Biochemist: The target is a molybdopterin-binding domain protein of the oxidoreductase type, from Bacillales: MTKQLPPGQFETEKWPILHEGDVYQFDESTWEFRLFGDVKEEVTLSYRQVMELPKTISTIDMHCVTTWSKFDTTFEGIAFREFLRFVELEPDVKYVKIYGYLNGDRFGYSANLPLEALMGDDALFVYRWKDKHHDWQDISPKHGYPLRFIPPASFYLWKGAKWASGIRFMKKDEPGYWEQRGYSMTANPFKEERFANPAGTFKLW

The starting minibinder, 71 residues long, is: NRARERLDYLERELKMRKEFKPRIEDGDIFAKSIKTIMKRLKHLLKRTGNPEIRKRIKRLYRLAKELIKNQ

Where do they meet?

Structural biologist: Mostly along target loops. The binder's first helix runs past the target's Leu204, Trp205, Glu192, Arg194, Phe195 and Thr66. A binder loop follows target residues Lys14 to Glu20, and the second helix covers the target's Phe10 and Thr67 before returning to Trp205. Every structure and binding outcome here is computed, not measured.

Biochemist: Take the starting design as the reference. What does Asp28Tyr + Lys32Trp do?

Structural biologist: It is predicted to be very harmful. Binder Asp28 forms a salt bridge with target Lys14, and binder Lys32 rests on target Phe10. The candidate has no reliable binding pose, so lost charge pairing and added bulk are only possible explanations.

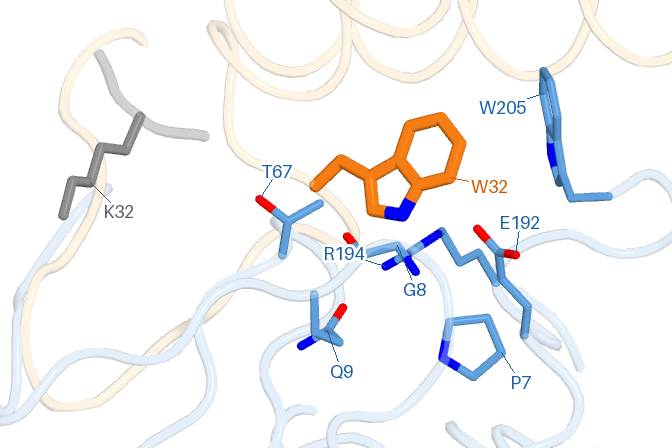
Lys32Trp laid onto the earlier pose near target Pro7, Gly8 and Thr67, with the old side chain gray, the new one orange and target residues blue. In every panel, a dashed line is a polar contact in that particular model; the text counts only contacts that most of the models share.

Biochemist: And Glu19Lys + Ser33His?

Structural biologist: That is predicted to be very harmful too. Binder position 19 loses its backbone hydrogen bond to target His19. Binder Ser33 hydrogen-bonds to the target's Thr66 backbone and Thr67, whereas histidine only lies against them. The binder's salt bridge from Asp26 to target Lys14 also goes. The ring may crowd the site, but either swap could be responsible.

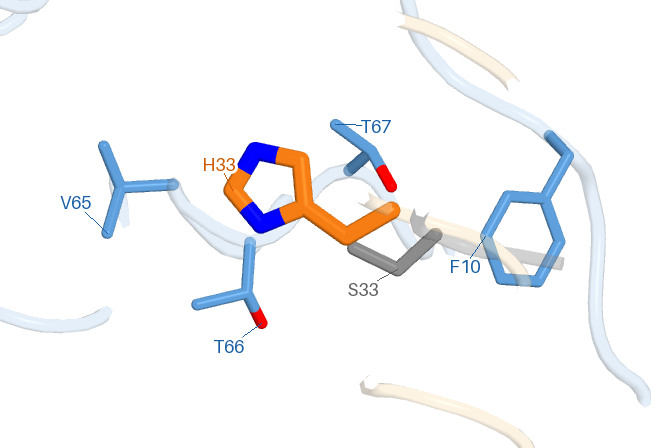
Ser33His beside target Thr66 and Thr67.

Biochemist: How about Glu25Pro + Lys32Leu?

Structural biologist: The pair is predicted to be harmless, without any gain. In the binder's loop, proline trades a backbone hydrogen bond with target Lys14 for packing on target His19. Leucine covers target Phe10 as lysine does, suggesting that this contact needs no charge. We keep the reference.

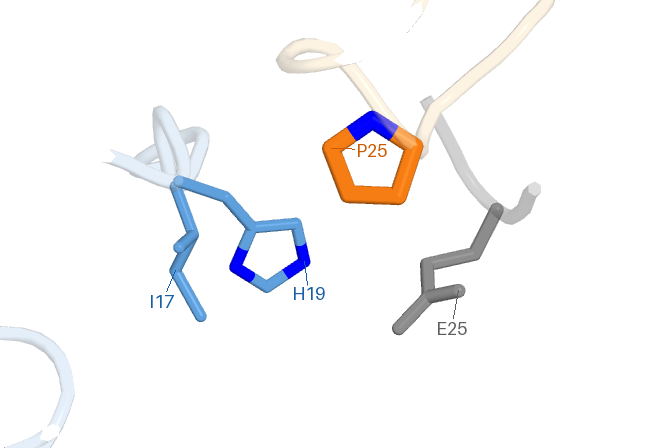
Glu25Pro near target Ile17 and His19, with the old binder laid onto the new pose.

Biochemist: What happens with Phe20Ile + Ser33Gly?

Structural biologist: They are predicted to be harmless and aren't kept. Isoleucine preserves phenylalanine's packing on target Leu18 and Thr66. Glycine gives up serine's hydrogen bonds and only grazes the target, so those bonds appear dispensable here.

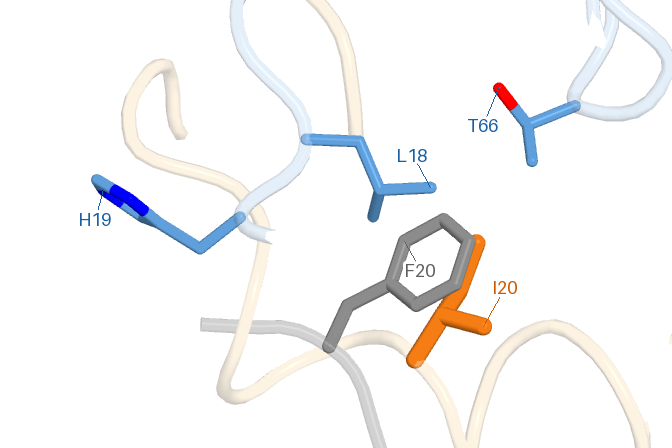
Phe20Ile beside target Leu18 and Thr66.

Biochemist: What about Tyr9Lys?

Structural biologist: The swap is predicted to be severely harmful. Tyr9, on the binder's first helix, hydrogen-bonds to target Glu192 and Arg194 and packs against Phe195 and Leu204. Lysine merely brushes Phe195, and binder Arg6 loses the target's Leu204 and Trp205. A rigid ring with a polar tip seems to anchor this end in a way a flexible chain cannot.

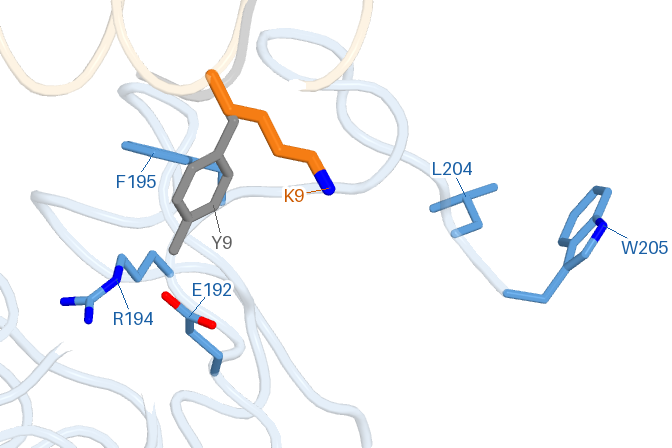
Tyr9Lys near target Glu192, Arg194 and Phe195.

Biochemist: And Met16Tyr + Lys21Phe, further along that helix?

Structural biologist: This candidate is predicted to be harmful. Tyrosine keeps methionine's contact with target Tyr183, leaves Thr66, and gains Phe195 and a hydrogen bond to Arg181's backbone. Phenylalanine packs among target residues including Leu18, Val65 and Trp178, but position 21 loses its backbone hydrogen bonds to target Leu18 and Glu20. Perhaps the new packing cannot repay that loss.

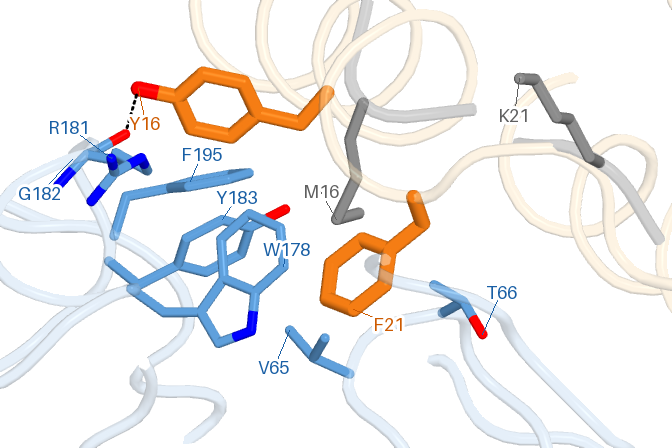
Met16Tyr + Lys21Phe among target Thr66, Trp178, Arg181 and Tyr183.

Biochemist: How does Arg6Leu fare?

Structural biologist: It is predicted to be helpful and becomes the reference. Arginine's hydrogen bond to the backbone of target Leu204 disappears, but leucine still packs on Leu204 and Trp205. A compact hydrocarbon probably suits these greasy neighbours better than a long charged chain. Elsewhere, binder Glu25 gains contact with target Lys142.

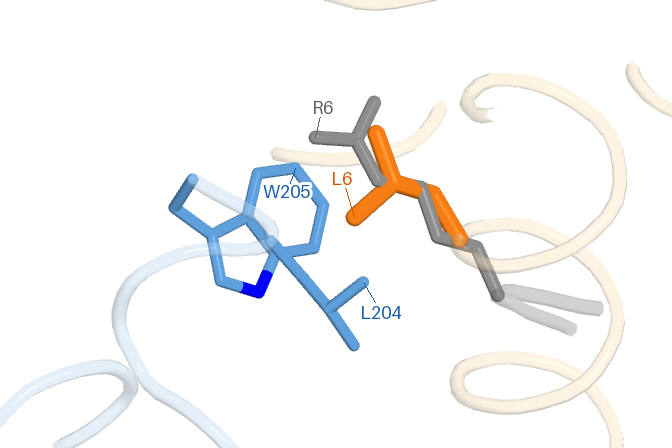
Arg6Leu against target Leu204 and Trp205.

Biochemist: From there, Arg2Tyr + Tyr9Val?

Structural biologist: Together they are predicted to be harmful. Binder Arg2 has no stable contact, and its replacement only skims target Lys203 and Leu204. Valine cannot make Tyr9's hydrogen bonds to target Glu192 and Arg194, and binder Leu6 loses target Trp205. This echoes the lysine result, though Tyr9 isn't changed alone here.

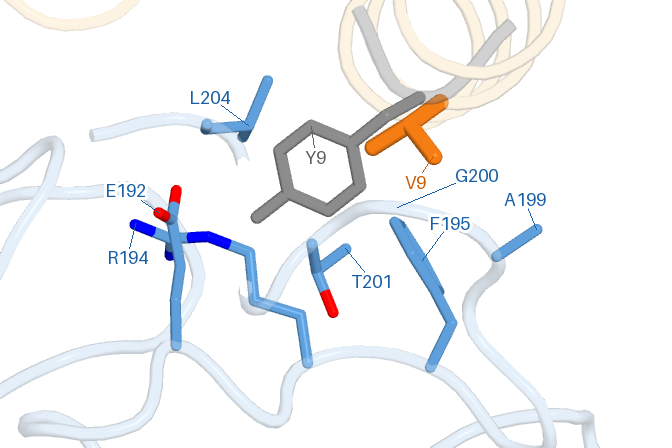
Tyr9Val near target Glu192, Arg194, Phe195 and Ala199.

Biochemist: What comes of Ile24Met + Lys32Gln?

Structural biologist: The combination is predicted to be helpful and is carried forward. Both positions keep their partners, 24 on target Leu18 and 32 on target Phe10. Binder Met16 regains target Thr66, while binder Asp26 regains packing on target Pro16 and a hydrogen bond to Ile17's backbone. The loop may sit better, but neither swap can be singled out.

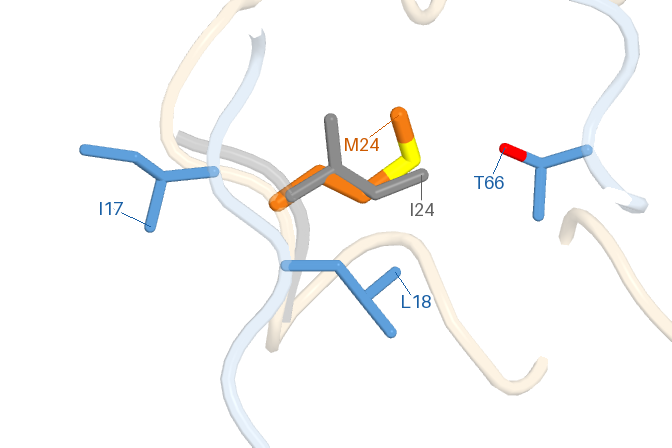
Ile24Met beside target Ile17 and Leu18.

Biochemist: And Ile29Gln?

Structural biologist: That is predicted to be strongly harmful. Ile29, on the binder's second helix, nestles among target Phe10, Thr12, Pro16 and Trp68. Glutamine hydrogen-bonds to Thr12 but loses Trp68, and binder Asp26 lets go of target Pro16 and Ile17. An amide is probably a poor fit for this largely hydrophobic patch.

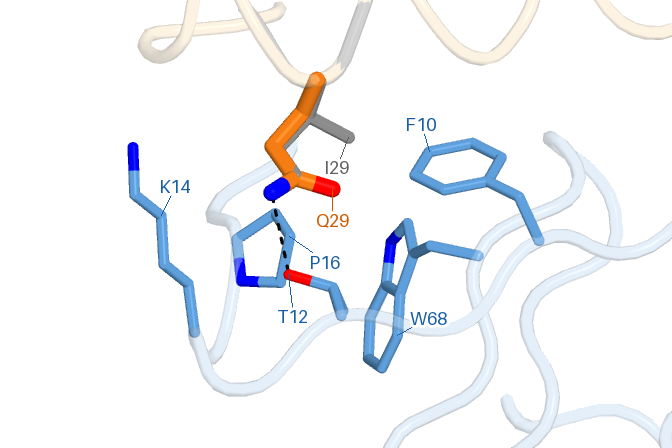
Ile29Gln among target Phe10, Thr12, Pro16 and Trp68.

Biochemist: What about Arg2Ile + His43Tyr?

Structural biologist: They are predicted to be harmless, and the reference stands. Binder Arg2 now hydrogen-bonds to the backbone of target Leu204, and isoleucine substitutes packing on that residue. Tyrosine reaches target Trp205, where histidine has no lasting contact, yet the pair brings no net benefit.

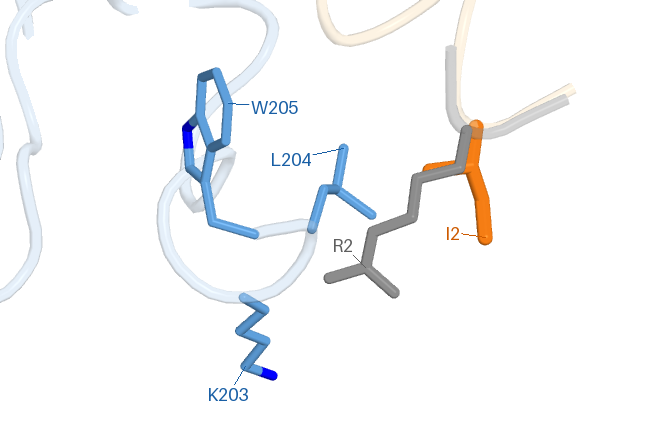
Arg2Ile near target Lys203, Leu204 and Trp205.

Biochemist: And Arg17Phe + His43Tyr?

Structural biologist: This pairing is predicted to be helpful, giving a new reference. Arginine packs on target Thr66, while phenylalanine covers both Thr66 and Thr67, whose methyl groups could suit a ring. Binder Ser33 recovers its hydrogen bonds there, and binder Tyr43 and Leu44 both meet target Trp205. The previous candidate hints that Phe17 matters, but neither swap appears alone.

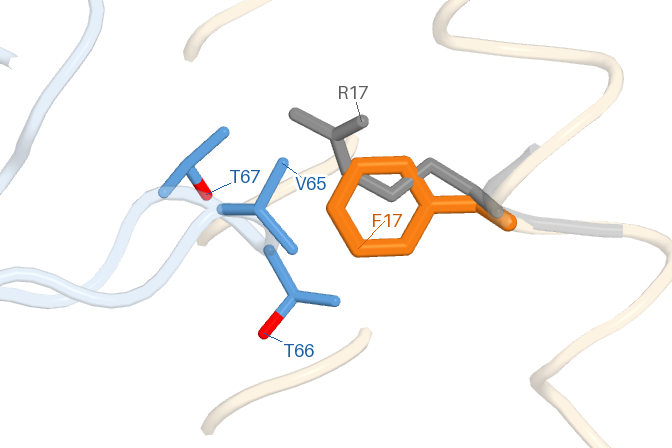
Arg17Phe over target Val65, Thr66 and Thr67.

Biochemist: What does Glu5Asp change?

Structural biologist: It is predicted to be harmless and isn't adopted. Binder Glu5 has no consistent partner, and the shorter aspartate touches target Leu204 to no evident advantage.

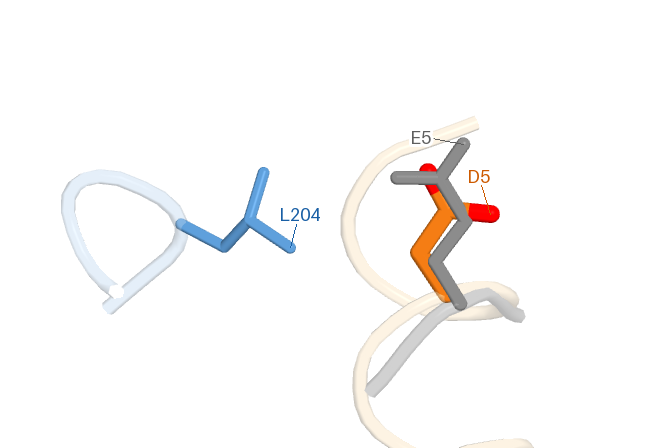
Glu5Asp beside target Leu204.

Biochemist: How about Glu13Met + Lys39Ala?

Structural biologist: These are predicted to be harmless, leaving the reference in place. Binder Glu13 forms a salt bridge with target Arg194 but sits near the like-charged Glu192. Methionine removes both attraction and repulsion, which may cancel, and still packs on Arg194 and Phe195. Position 39 has no steady contact either way.

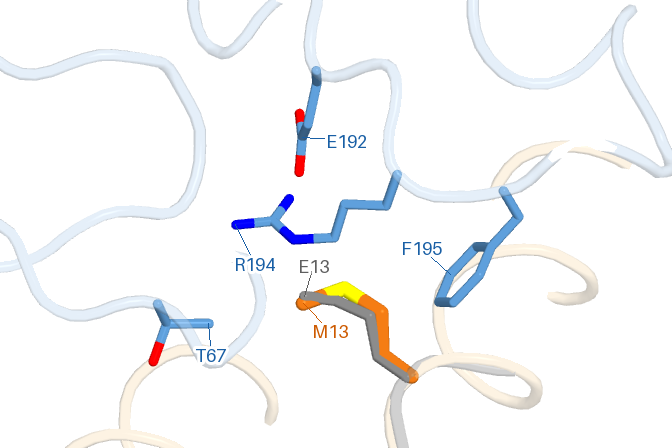
Glu13Met near target Glu192, Arg194 and Phe195.

Biochemist: And Leu44Phe?

Structural biologist: The larger residue is predicted to be harmless, but no better. Both side chains pack on target Trp205, while binder Arg2 loses target Leu204. Leucine seems sufficient and stays.

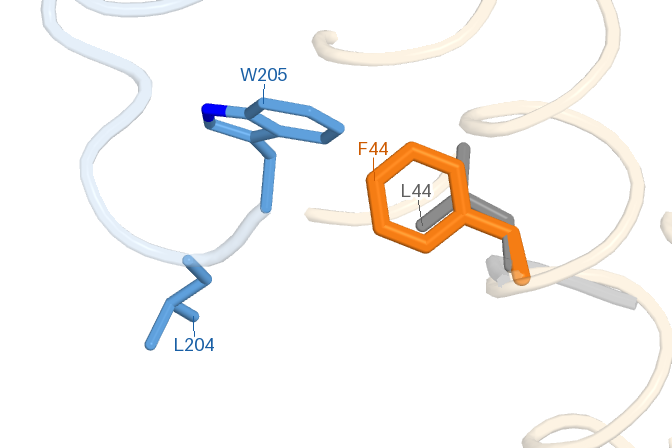
Leu44Phe against target Trp205, near Leu204.

Biochemist: So which design is best overall?

Structural biologist: The one carrying Arg6Leu + Arg17Phe + Ile24Met + Lys32Gln + His43Tyr. It has a confidently modelled interface and is predicted to bind far better than the start.

Its sequence is: NRARELLDYLERELKMFKEFKPRMEDGDIFAQSIKTIMKRLKYLLKRTGNPEIRKRIKRLYRLAKELIKNQ

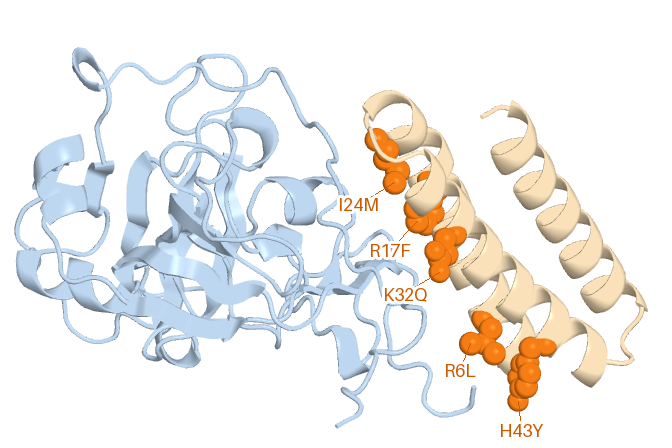
The final complex, target pale blue and binder pale orange, with side chains that differ from the start as orange spheres.

Biochemist: What does this target want from a binder?

Structural biologist: The predictions favor two anchors: tyrosine at binder position 9, bonding to target Glu192 and Arg194 beside Phe195, and hydrophobic isoleucine at 29, against target Phe10, Pro16 and Trp68. They also favor leucine at 6, by target Trp205. Phe17 over the target's threonines with Tyr43 on Trp205, and Met24 with Gln32, are supported only as pairs.

Keep the binder's Asp26 and Asp28 facing target Lys14 and, more tentatively, keep position 33 small. Positions 5, 13, 20, 25, 39 and 44 tolerate the replacements tried. Avoid losing the ring at 9, making 29 polar, or putting paired aromatics at 16 and 21 or at 28 and 32. An extra contact alone is no guarantee of better predicted binding.